# Shaping a nanobody against a bacterial cyclase

The starting design is a nanobody that sits across a loop and the neighbouring helices of its target, a bacterial cyclase.

Target sequence: MPFVVRIEHSVPSFEKWKQAFDGDPADRKGSGVRRYQILRPQDDPNYVMIDLEFDTAGDAERFLRALERIWSGAGKAFMHNARARVAARVEAKEL

Starting nanobody: QVQLQESGGGLVQPGGSLRLSCAASGTTFKDNSVGWYRQAPGKERELVASIFIGDLTFYAESVEGRFTISRDNVKNTLYLQMNSLKPEDTAMYYCRDFKTESWGQGTQVTVSS

Modelled complex:
Amino acid sequence: MPFVVRIEHSVPSFEKWKQAFDGDPADRKGSGVRRYQILRPQDDPNYVMIDLEFDTAGDAERFLRALERIWSGAGKAFMHNARARVAARVEAKEL
Amino acid sequence: QVQLQESGGGLVQPGGSLRLSCAASGTTFKDNSVGWYRQAPGKERELVASIFIGDLTFYAESVEGRFTISRDNVKNTLYLQMNSLKPEDTAMYYCRDFKTESWGQGTQVTVSS
Repeated sequence: MPFVVRIEHSVPSFEKWKQAFDGDPADRKGSGVRRYQILRPQDDPNYVMIDLEFDTAGDAERFLRALERIWSGAGKAFMHNARARVAARVEAKEL
Repeated sequence: QVQLQESGGGLVQPGGSLRLSCAASGTTFKDNSVGWYRQAPGKERELVASIFIGDLTFYAESVEGRFTISRDNVKNTLYLQMNSLKPEDTAMYYCRDFKTESWGQGTQVTVSS
């Protein structure tokens, strides 16, 4: 059953934040992230919403704890006010 | 072709120190996020430390304050200085280049009284 870490936070500069995200300090692929997407609200260019997909809740929870350590440390230079939750995917369909 | 070669493992008493090295060819560490993983017998491989965006670092909670990751961009070599070693640090240690998704062959660290 796929699991999702759903994240949102502000970014003073999307471009600088995206460079840090691409730096991948906790090794998304090696930590079990299978797919991810980054969304920006149409009405707020300084905000991001991110879904990270995992095969197991354990991998999702471990990766979220690693992200929380990044957010409280080096991440402060790039983003603020992070909120996140681990969710189980109940349904996904293409119509 | 990317090649990563770890060295510097060995047998050490608790409280001791070791310095691991990882020499790279076919990739340039200064441009990549890179790190150290470890795998103890019967356990999954876990991320120990990484360097990203030049000099920013990340450490697993279990090693923070005891281990220091660094790199030498002239030698294209990644290091892990391991101090205050504990029996729980016993594992095969692997170098990984996150951009190329490459692994080394590993170097064994054994901490025993």

Numbering is sequential along each chain and follows no antibody scheme. All structures and effects on binding are computed predictions, not measurements.

On the target loop, the binder's Ser33 and Ser50 hydrogen-bond to the backbones of Gly23 and Pro25, respectively. Target Asp27 receives a hydrogen bond from the binder's Tyr37, pairs with its Arg96 and touches its Phe98. On the helices, binder Ile53 meets Ala20, Leu56 covers Ala74 and Phe78, and Phe58 rests on Ala66 and Ile70. Binder Glu64 and Glu101 form salt bridges with target Arg69 and Lys29.

Each round makes one replacement in the working design, meaning the best nanobody so far, and is judged against it. Only improvements are carried forward.

## Round 1

Problem: What does p.Arg96Phe do in CDR3?

Solution: It is predicted to impair binding severely. Arginine lies against target Asp27 and pairs with its negative charge, which a phenyl ring cannot do. The variant has no reliable placement on the target, so the lost salt bridge is an inferred cause.

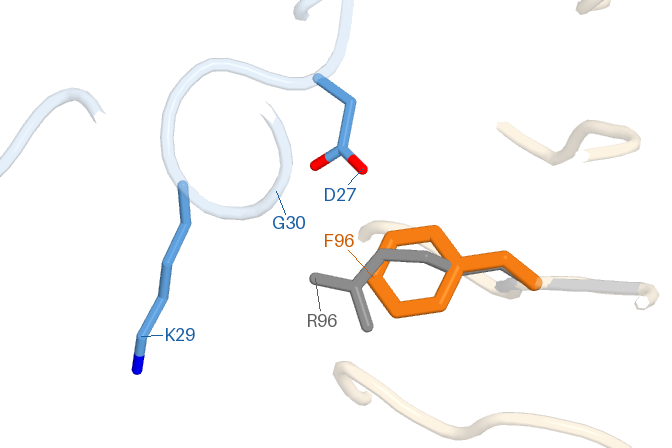
The p.Arg96Phe variant is laid onto the earlier pose, with the old side chain gray, the new one orange and target Asp27, Lys29 and Gly30 blue. These views use one predicted model apiece and draw its polar contacts as dashes; the text goes by what most predictions agree on, which may be fewer bonds.

## Round 2

Problem: How does p.Leu56Tyr fare in CDR2?

Solution: The prediction is impaired binding. Leucine covers a nonpolar patch formed by target Ala74 and Phe78. Tyrosine may be too bulky or too polar here, although the modelled complex is too uncertain to show its contacts.

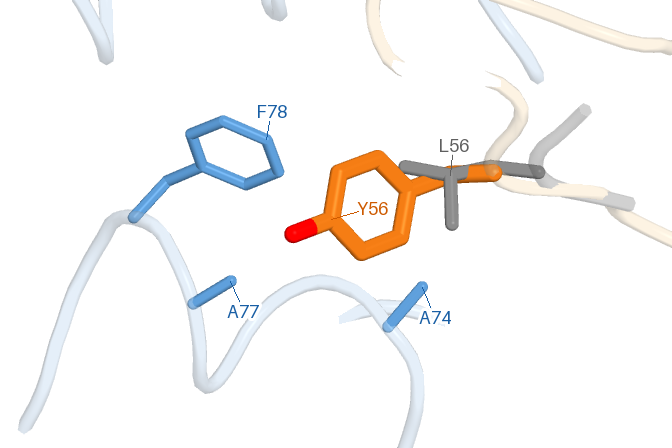
The p.Leu56Tyr replacement appears beside target Ala74, Ala77 and Phe78.

## Round 3

Problem: What happens when p.Phe98Asn trades a CDR3 ring for an amide?

Solution: Predicted binding is essentially unchanged, and Phe98 stays. The ring's contact with target Asp27 gives way to a hydrogen bond with the backbone of target Gly23. Meanwhile, binder Tyr37 loses its hydrogen bond to Asp27, so the gain and losses may cancel.

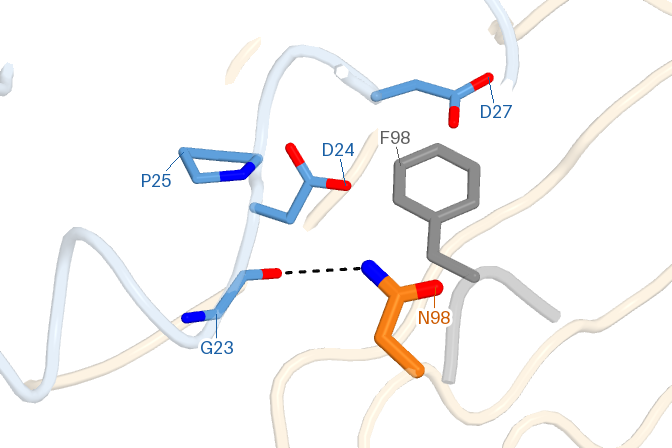
Target Gly23, Asp24, Pro25 and Asp27 are shown with p.Phe98Asn.

## Round 4

Problem: What follows from introducing a positive charge with p.Leu56Lys?

Solution: This replacement is predicted to impair binding. Lysine's contacts cannot be assigned with confidence. Leucine's partners, target Ala74 and Phe78, offer no opposite charge, so an ammonium group probably gains little for the water it would shed there.

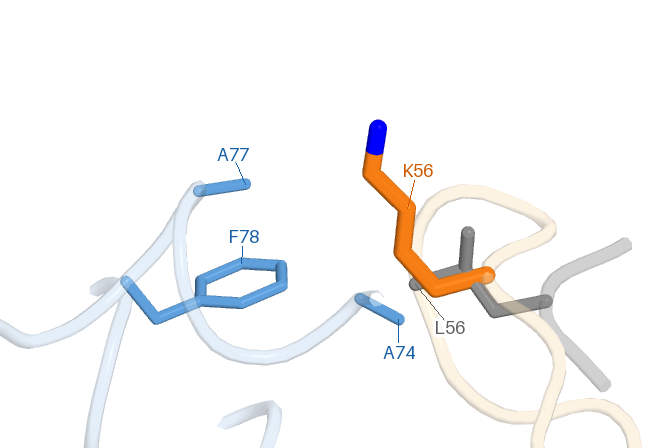
The p.Leu56Lys replacement is drawn with target Ala74, Ala77 and Phe78.

## Round 5

Problem: Does exchanging isomers through p.Leu56Ile matter?

Solution: Yes, it is expected to impair binding, and no dependable pose emerges. Isoleucine is similarly hydrophobic but branches closer to the backbone. Together with the tyrosine and lysine results, this suggests that target Ala74 and Phe78 suit leucine's particular shape.

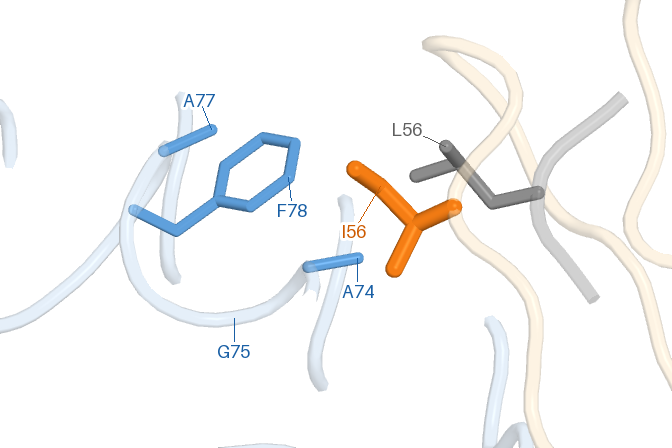
Target Ala74, Gly75, Ala77 and Phe78 accompany p.Leu56Ile.

## Round 6

Problem: How does the small polar side chain of p.Arg96Thr perform?

Solution: It is predicted to impair binding greatly, leaving the nanobody's position uncertain. Threonine can donate a hydrogen bond, but it lacks the reach and charge with which arginine engages target Asp27. Polarity alone appears insufficient.

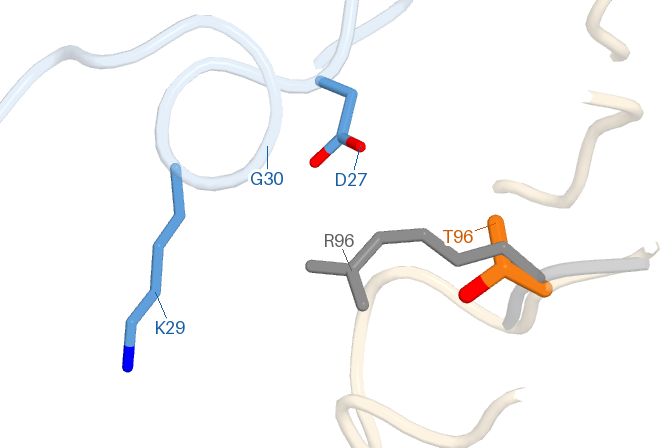
The p.Arg96Thr variant is overlaid on the earlier pose near target Asp27, Lys29 and Gly30.

## Round 7

Problem: What is the effect of p.Arg96Leu?

Solution: Predicted binding is impaired, though less than with phenylalanine or threonine. Leucine might mimic part of arginine's hydrocarbon stem, but it cannot form the salt bridge to target Asp27. Without a trustworthy pose, that explanation remains tentative.

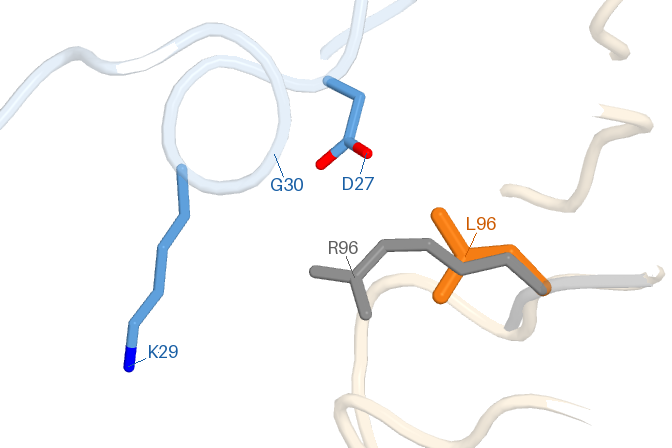
Target Asp27, Lys29 and Gly30 are drawn with p.Arg96Leu placed on the earlier pose.

## Round 8

Problem: What does p.Ser33Asn do in CDR1?

Solution: It is predicted to impair binding. Serine hydrogen-bonds to the backbone of target Gly23, whereas asparagine's contacts remain unresolved. A bond to the backbone demands close, precise spacing, which the longer amide may fail to match.

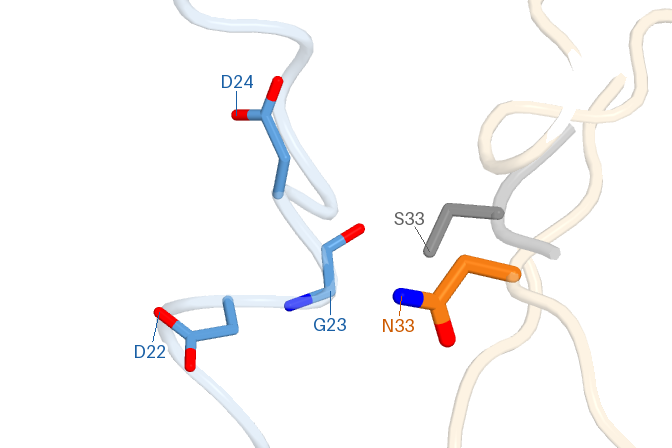
The p.Ser33Asn replacement is shown near target Asp22, Gly23 and Asp24.

## Round 9

Problem: Does exchanging isomers through p.Ile53Leu matter in CDR2?

Solution: Yes, it is predicted to improve binding, and Leu53 joins the working design. Isoleucine rests on target Ala20, while leucine keeps that contact and also reaches target Gln19 and Phe78. Moving the branch outward seems to put nonpolar bulk where the helical surface can use it.

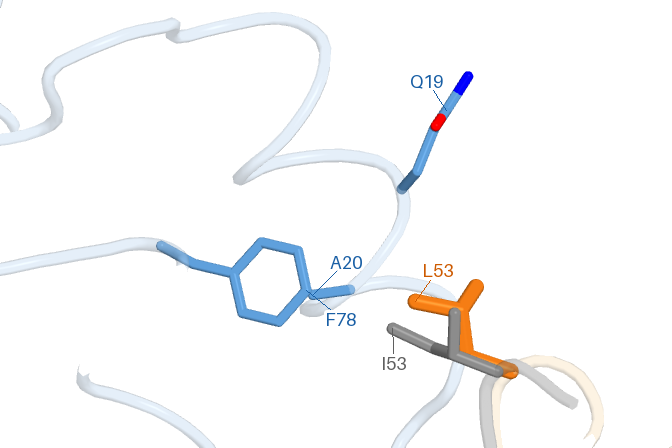
Target Gln19, Ala20 and Phe78 are shown with p.Ile53Leu.

## Round 10

Problem: How does p.Phe58Ile, an aromatic-to-aliphatic change in CDR2, fare?

Solution: A large impairment of binding is predicted. The phenyl ring lies against Ala66 and Ile70 on a target helix. The variant cannot be placed reliably, but the shorter, branched isoleucine probably fails to cover the same surface.

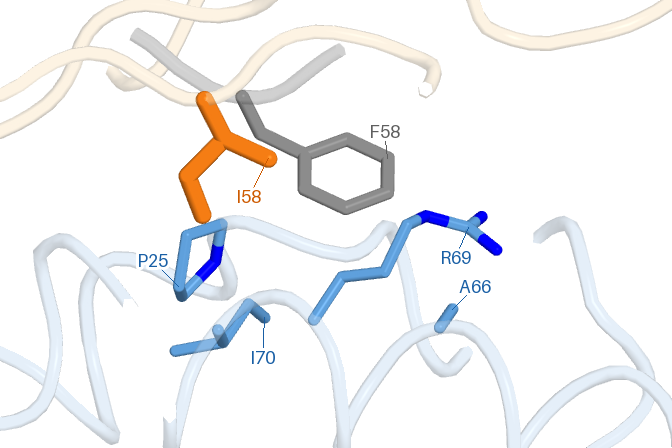
The p.Phe58Ile replacement appears with target Pro25, Ala66, Arg69 and Ile70.

## Round 11

Problem: What comes of lengthening a CDR2 side chain with p.Ser50Met?

Solution: It is expected to impair binding sharply, and no credible pose is found. Methionine lacks the hydroxyl that suits serine to hydrogen bonding with the backbone of target Pro25. Its extra length may also crowd the target loop.

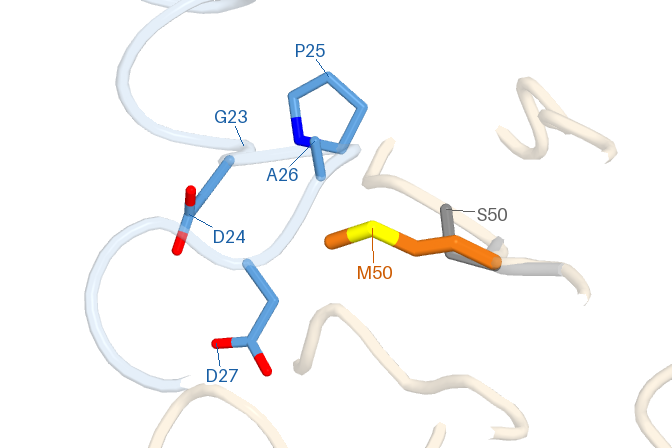
The p.Ser50Met variant is laid onto the earlier pose beside target residues Gly23 through Asp27.

## Round 12

Problem: What does p.Phe98Asn do now that the binder carries Leu53?

Solution: Predicted binding again stays about level, so Phe98 remains. As before, asparagine exchanges contact with target Asp27 for a hydrogen bond to the Gly23 backbone. Binder Ser33, Leu56 and Phe58 gain contact with target Gly23, Ala74 and Ala26, respectively. However, Phe58 leaves target Ala66, and binder Arg96 loses its packing and salt bridge with Asp27. These shifts apparently offset one another.

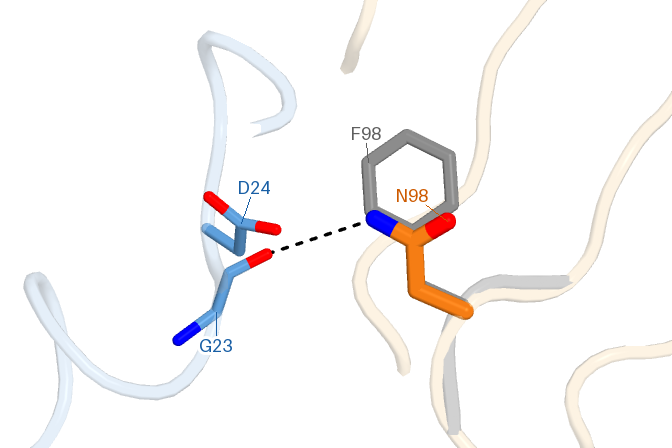
Target Gly23 and Asp24 are drawn with p.Phe98Asn, the old binder overlaid on the new pose.

## Round 13

Problem: What happens when p.Glu101Asn removes a negative charge from CDR3?

Solution: Binding is predicted to improve, and Asn101 is kept. Glutamate forms a salt bridge with target Lys29, whereas asparagine makes no lasting contact with the target. Elsewhere, binder Leu56 gains contact with target Ala74, and Phe58 with target Pro25 and Ala26. Binder Arg96 and Phe98 sit less closely against Asp27, though the arginine's salt bridge survives.

The benefit may come from this resettling onto nonpolar surface. Salt bridges compete with water, and the one to Lys29 appears dispensable.

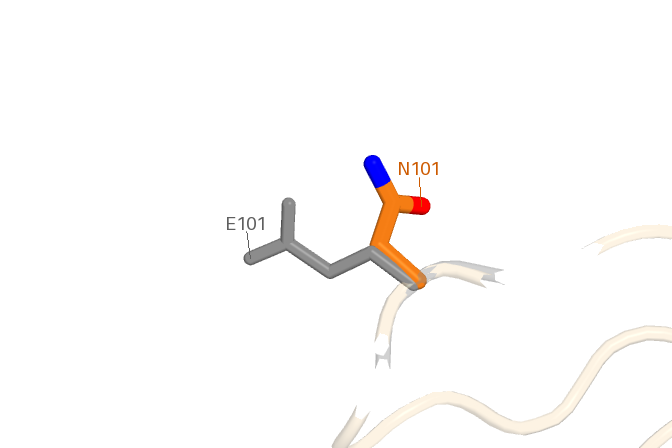
For p.Glu101Asn, the old binder is laid onto the new pose, with no target residue near enough to draw.

## Round 14

Problem: How does the working design respond to p.Phe98Ile?

Solution: The replacement is predicted to impair binding. Phenylalanine now only grazes target Gly23 and Asp24, and isoleucine brushes Asp24 alone. Such faint contacts do not explain the result. Since asparagine is tolerated in earlier designs, branching near the backbone may matter more than loss of the ring.

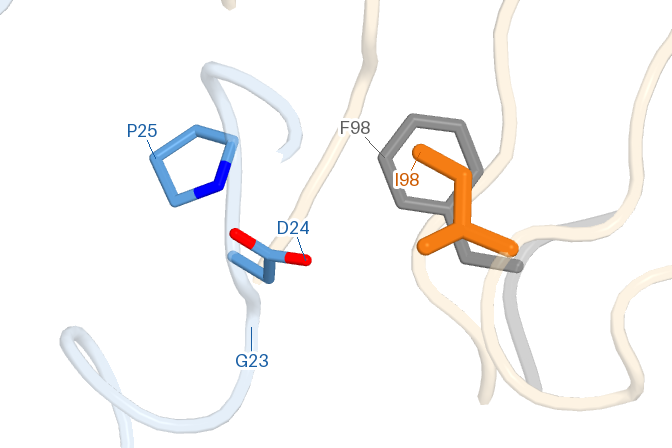
The p.Phe98Ile replacement is shown beside target Gly23, Asp24 and Pro25.

## Round 15

Problem: What does p.Arg96Ser do with Leu53 and Asn101 in the binder?

Solution: It is predicted to impair binding heavily, and the pose becomes uncertain. Arginine's remaining contact is its salt bridge to target Asp27. Short, neutral serine cannot reproduce it, which suggests that the charge pairing matters even without close packing.

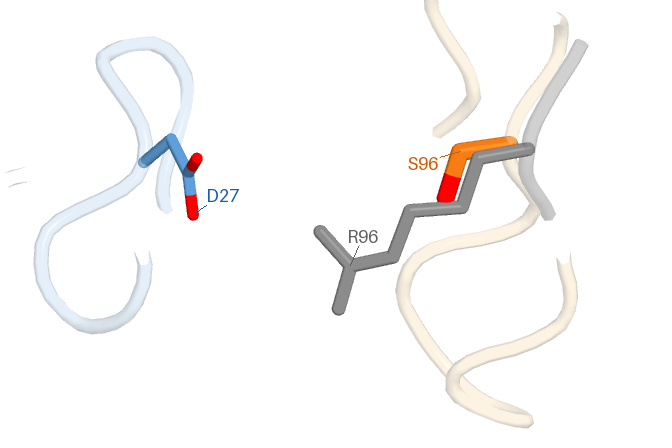
Target Asp27 is drawn with p.Arg96Ser.

## Round 16

Problem: What is the effect of adding a methyl group through p.Ser50Thr?

Solution: The prediction is improved binding, and Thr50 enters the working design. Threonine retains the hydrogen bond to the backbone of target Pro25 and also nestles against that residue. Binder Phe98 regains contact with target Asp27. Compared with methionine, threonine probably succeeds because it adds little bulk and preserves the hydroxyl.

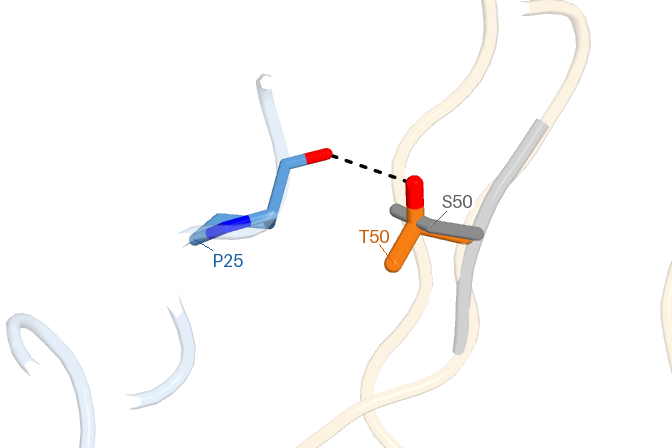
The p.Ser50Thr replacement appears next to target Pro25.

## Round 17

Problem: How does p.Arg96Ser fare once the binder has Thr50?

Solution: Predicted binding is again severely impaired. The salt bridge to target Asp27 disappears, serine finds no consistent partner, and the nanobody adopts a different pose. Arginine may therefore help to set the orientation of the whole binder.

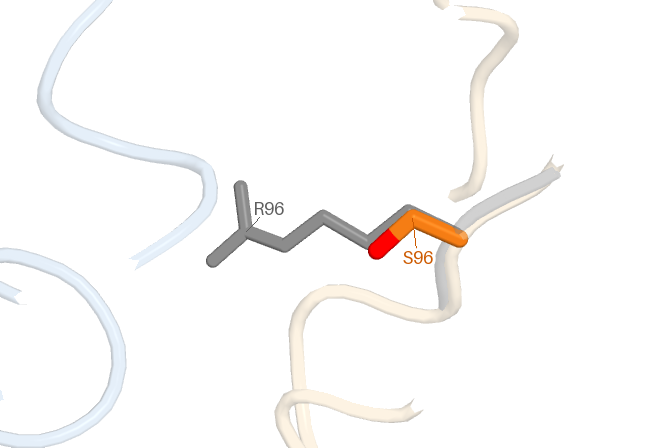
For p.Arg96Ser, the old binder is overlaid on the new pose, with no target residue within drawing range.

## Round 18

Problem: What follows from p.Tyr59Asn in CDR2?

Solution: It is predicted to improve binding, and Asn59 is retained. Tyrosine's backbone hydrogen bond to target Arg69, present at the start, has faded to a glancing contact in the working design. With asparagine that bond returns, while binder Phe52 gains contact with target Gly23 and binder Phe58 with Arg69. Because the bond uses the binder's backbone, the smaller side chain probably acts indirectly, letting this segment settle closer.

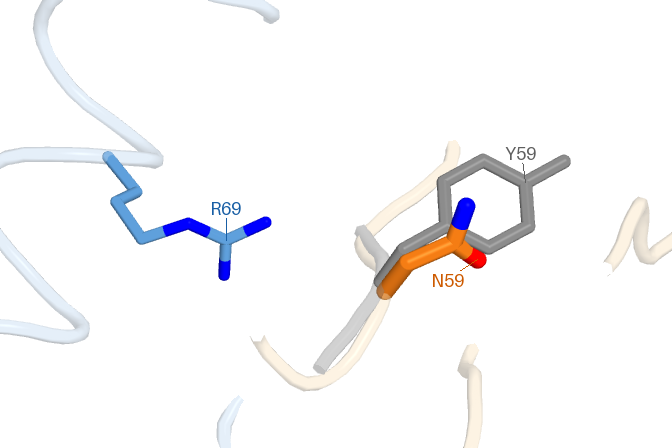
Target Arg69 is shown with p.Tyr59Asn.

## The resulting design

The best design combines p.Ser50Thr, p.Ile53Leu, p.Tyr59Asn and p.Glu101Asn. It is predicted to bind far better than the starting nanobody, and its interface is modelled with confidence.

Final nanobody: QVQLQESGGGLVQPGGSLRLSCAASGTTFKDNSVGWYRQAPGKERELVATIFLGDLTFNAESVEGRFTISRDNVKNTLYLQMNSLKPEDTAMYYCRDFKTNSWGQGTQVTVSS

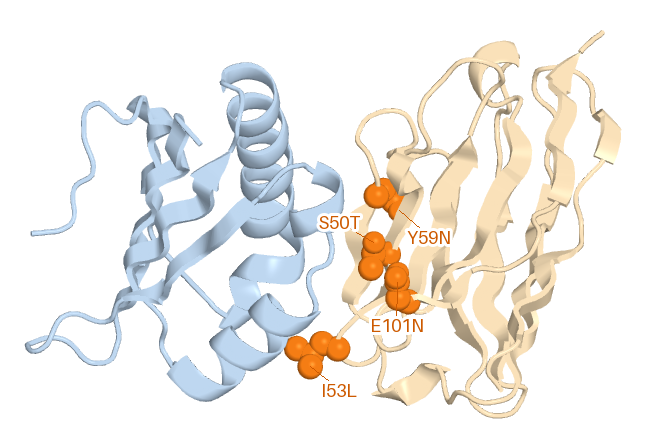
The whole final complex shows the target in pale blue and the binder in pale orange, with side chains that differ from the start as orange spheres.

## What this target wants from a binder

At the target loop, the predictions favor a long, positive side chain facing Asp27. Binder Arg96 supplies it, supported by a hydrogen bond from Tyr37, and every neutral alternative tried at 96 fares worse. They also favor small hydroxyl-bearing residues against the loop's backbone: Ser33 for target Gly23 and Thr50 for target Pro25. The longer asparagine at 33 and methionine at 50 are disfavored.

On the helices, the predictions favor hydrophobic side chains of particular shapes. Binder Leu53 and Leu56 share target Phe78, and leucine outperforms isoleucine at both positions. Tyrosine and lysine at 56 and isoleucine at 58 are also disfavored. The binder's Phe52 and Phe58 rings each span loop and helix, although Phe52 is never varied.

Target Arg69 is met by binder Phe58, Glu61, a salt bridge from Glu64 and the backbone of position 59, where asparagine is preferred to tyrosine. Binder position 98 accepts phenylalanine or asparagine but fares worse with isoleucine. At 101, the predictions favor neutral asparagine over glutamate, even at the cost of a salt bridge to target Lys29.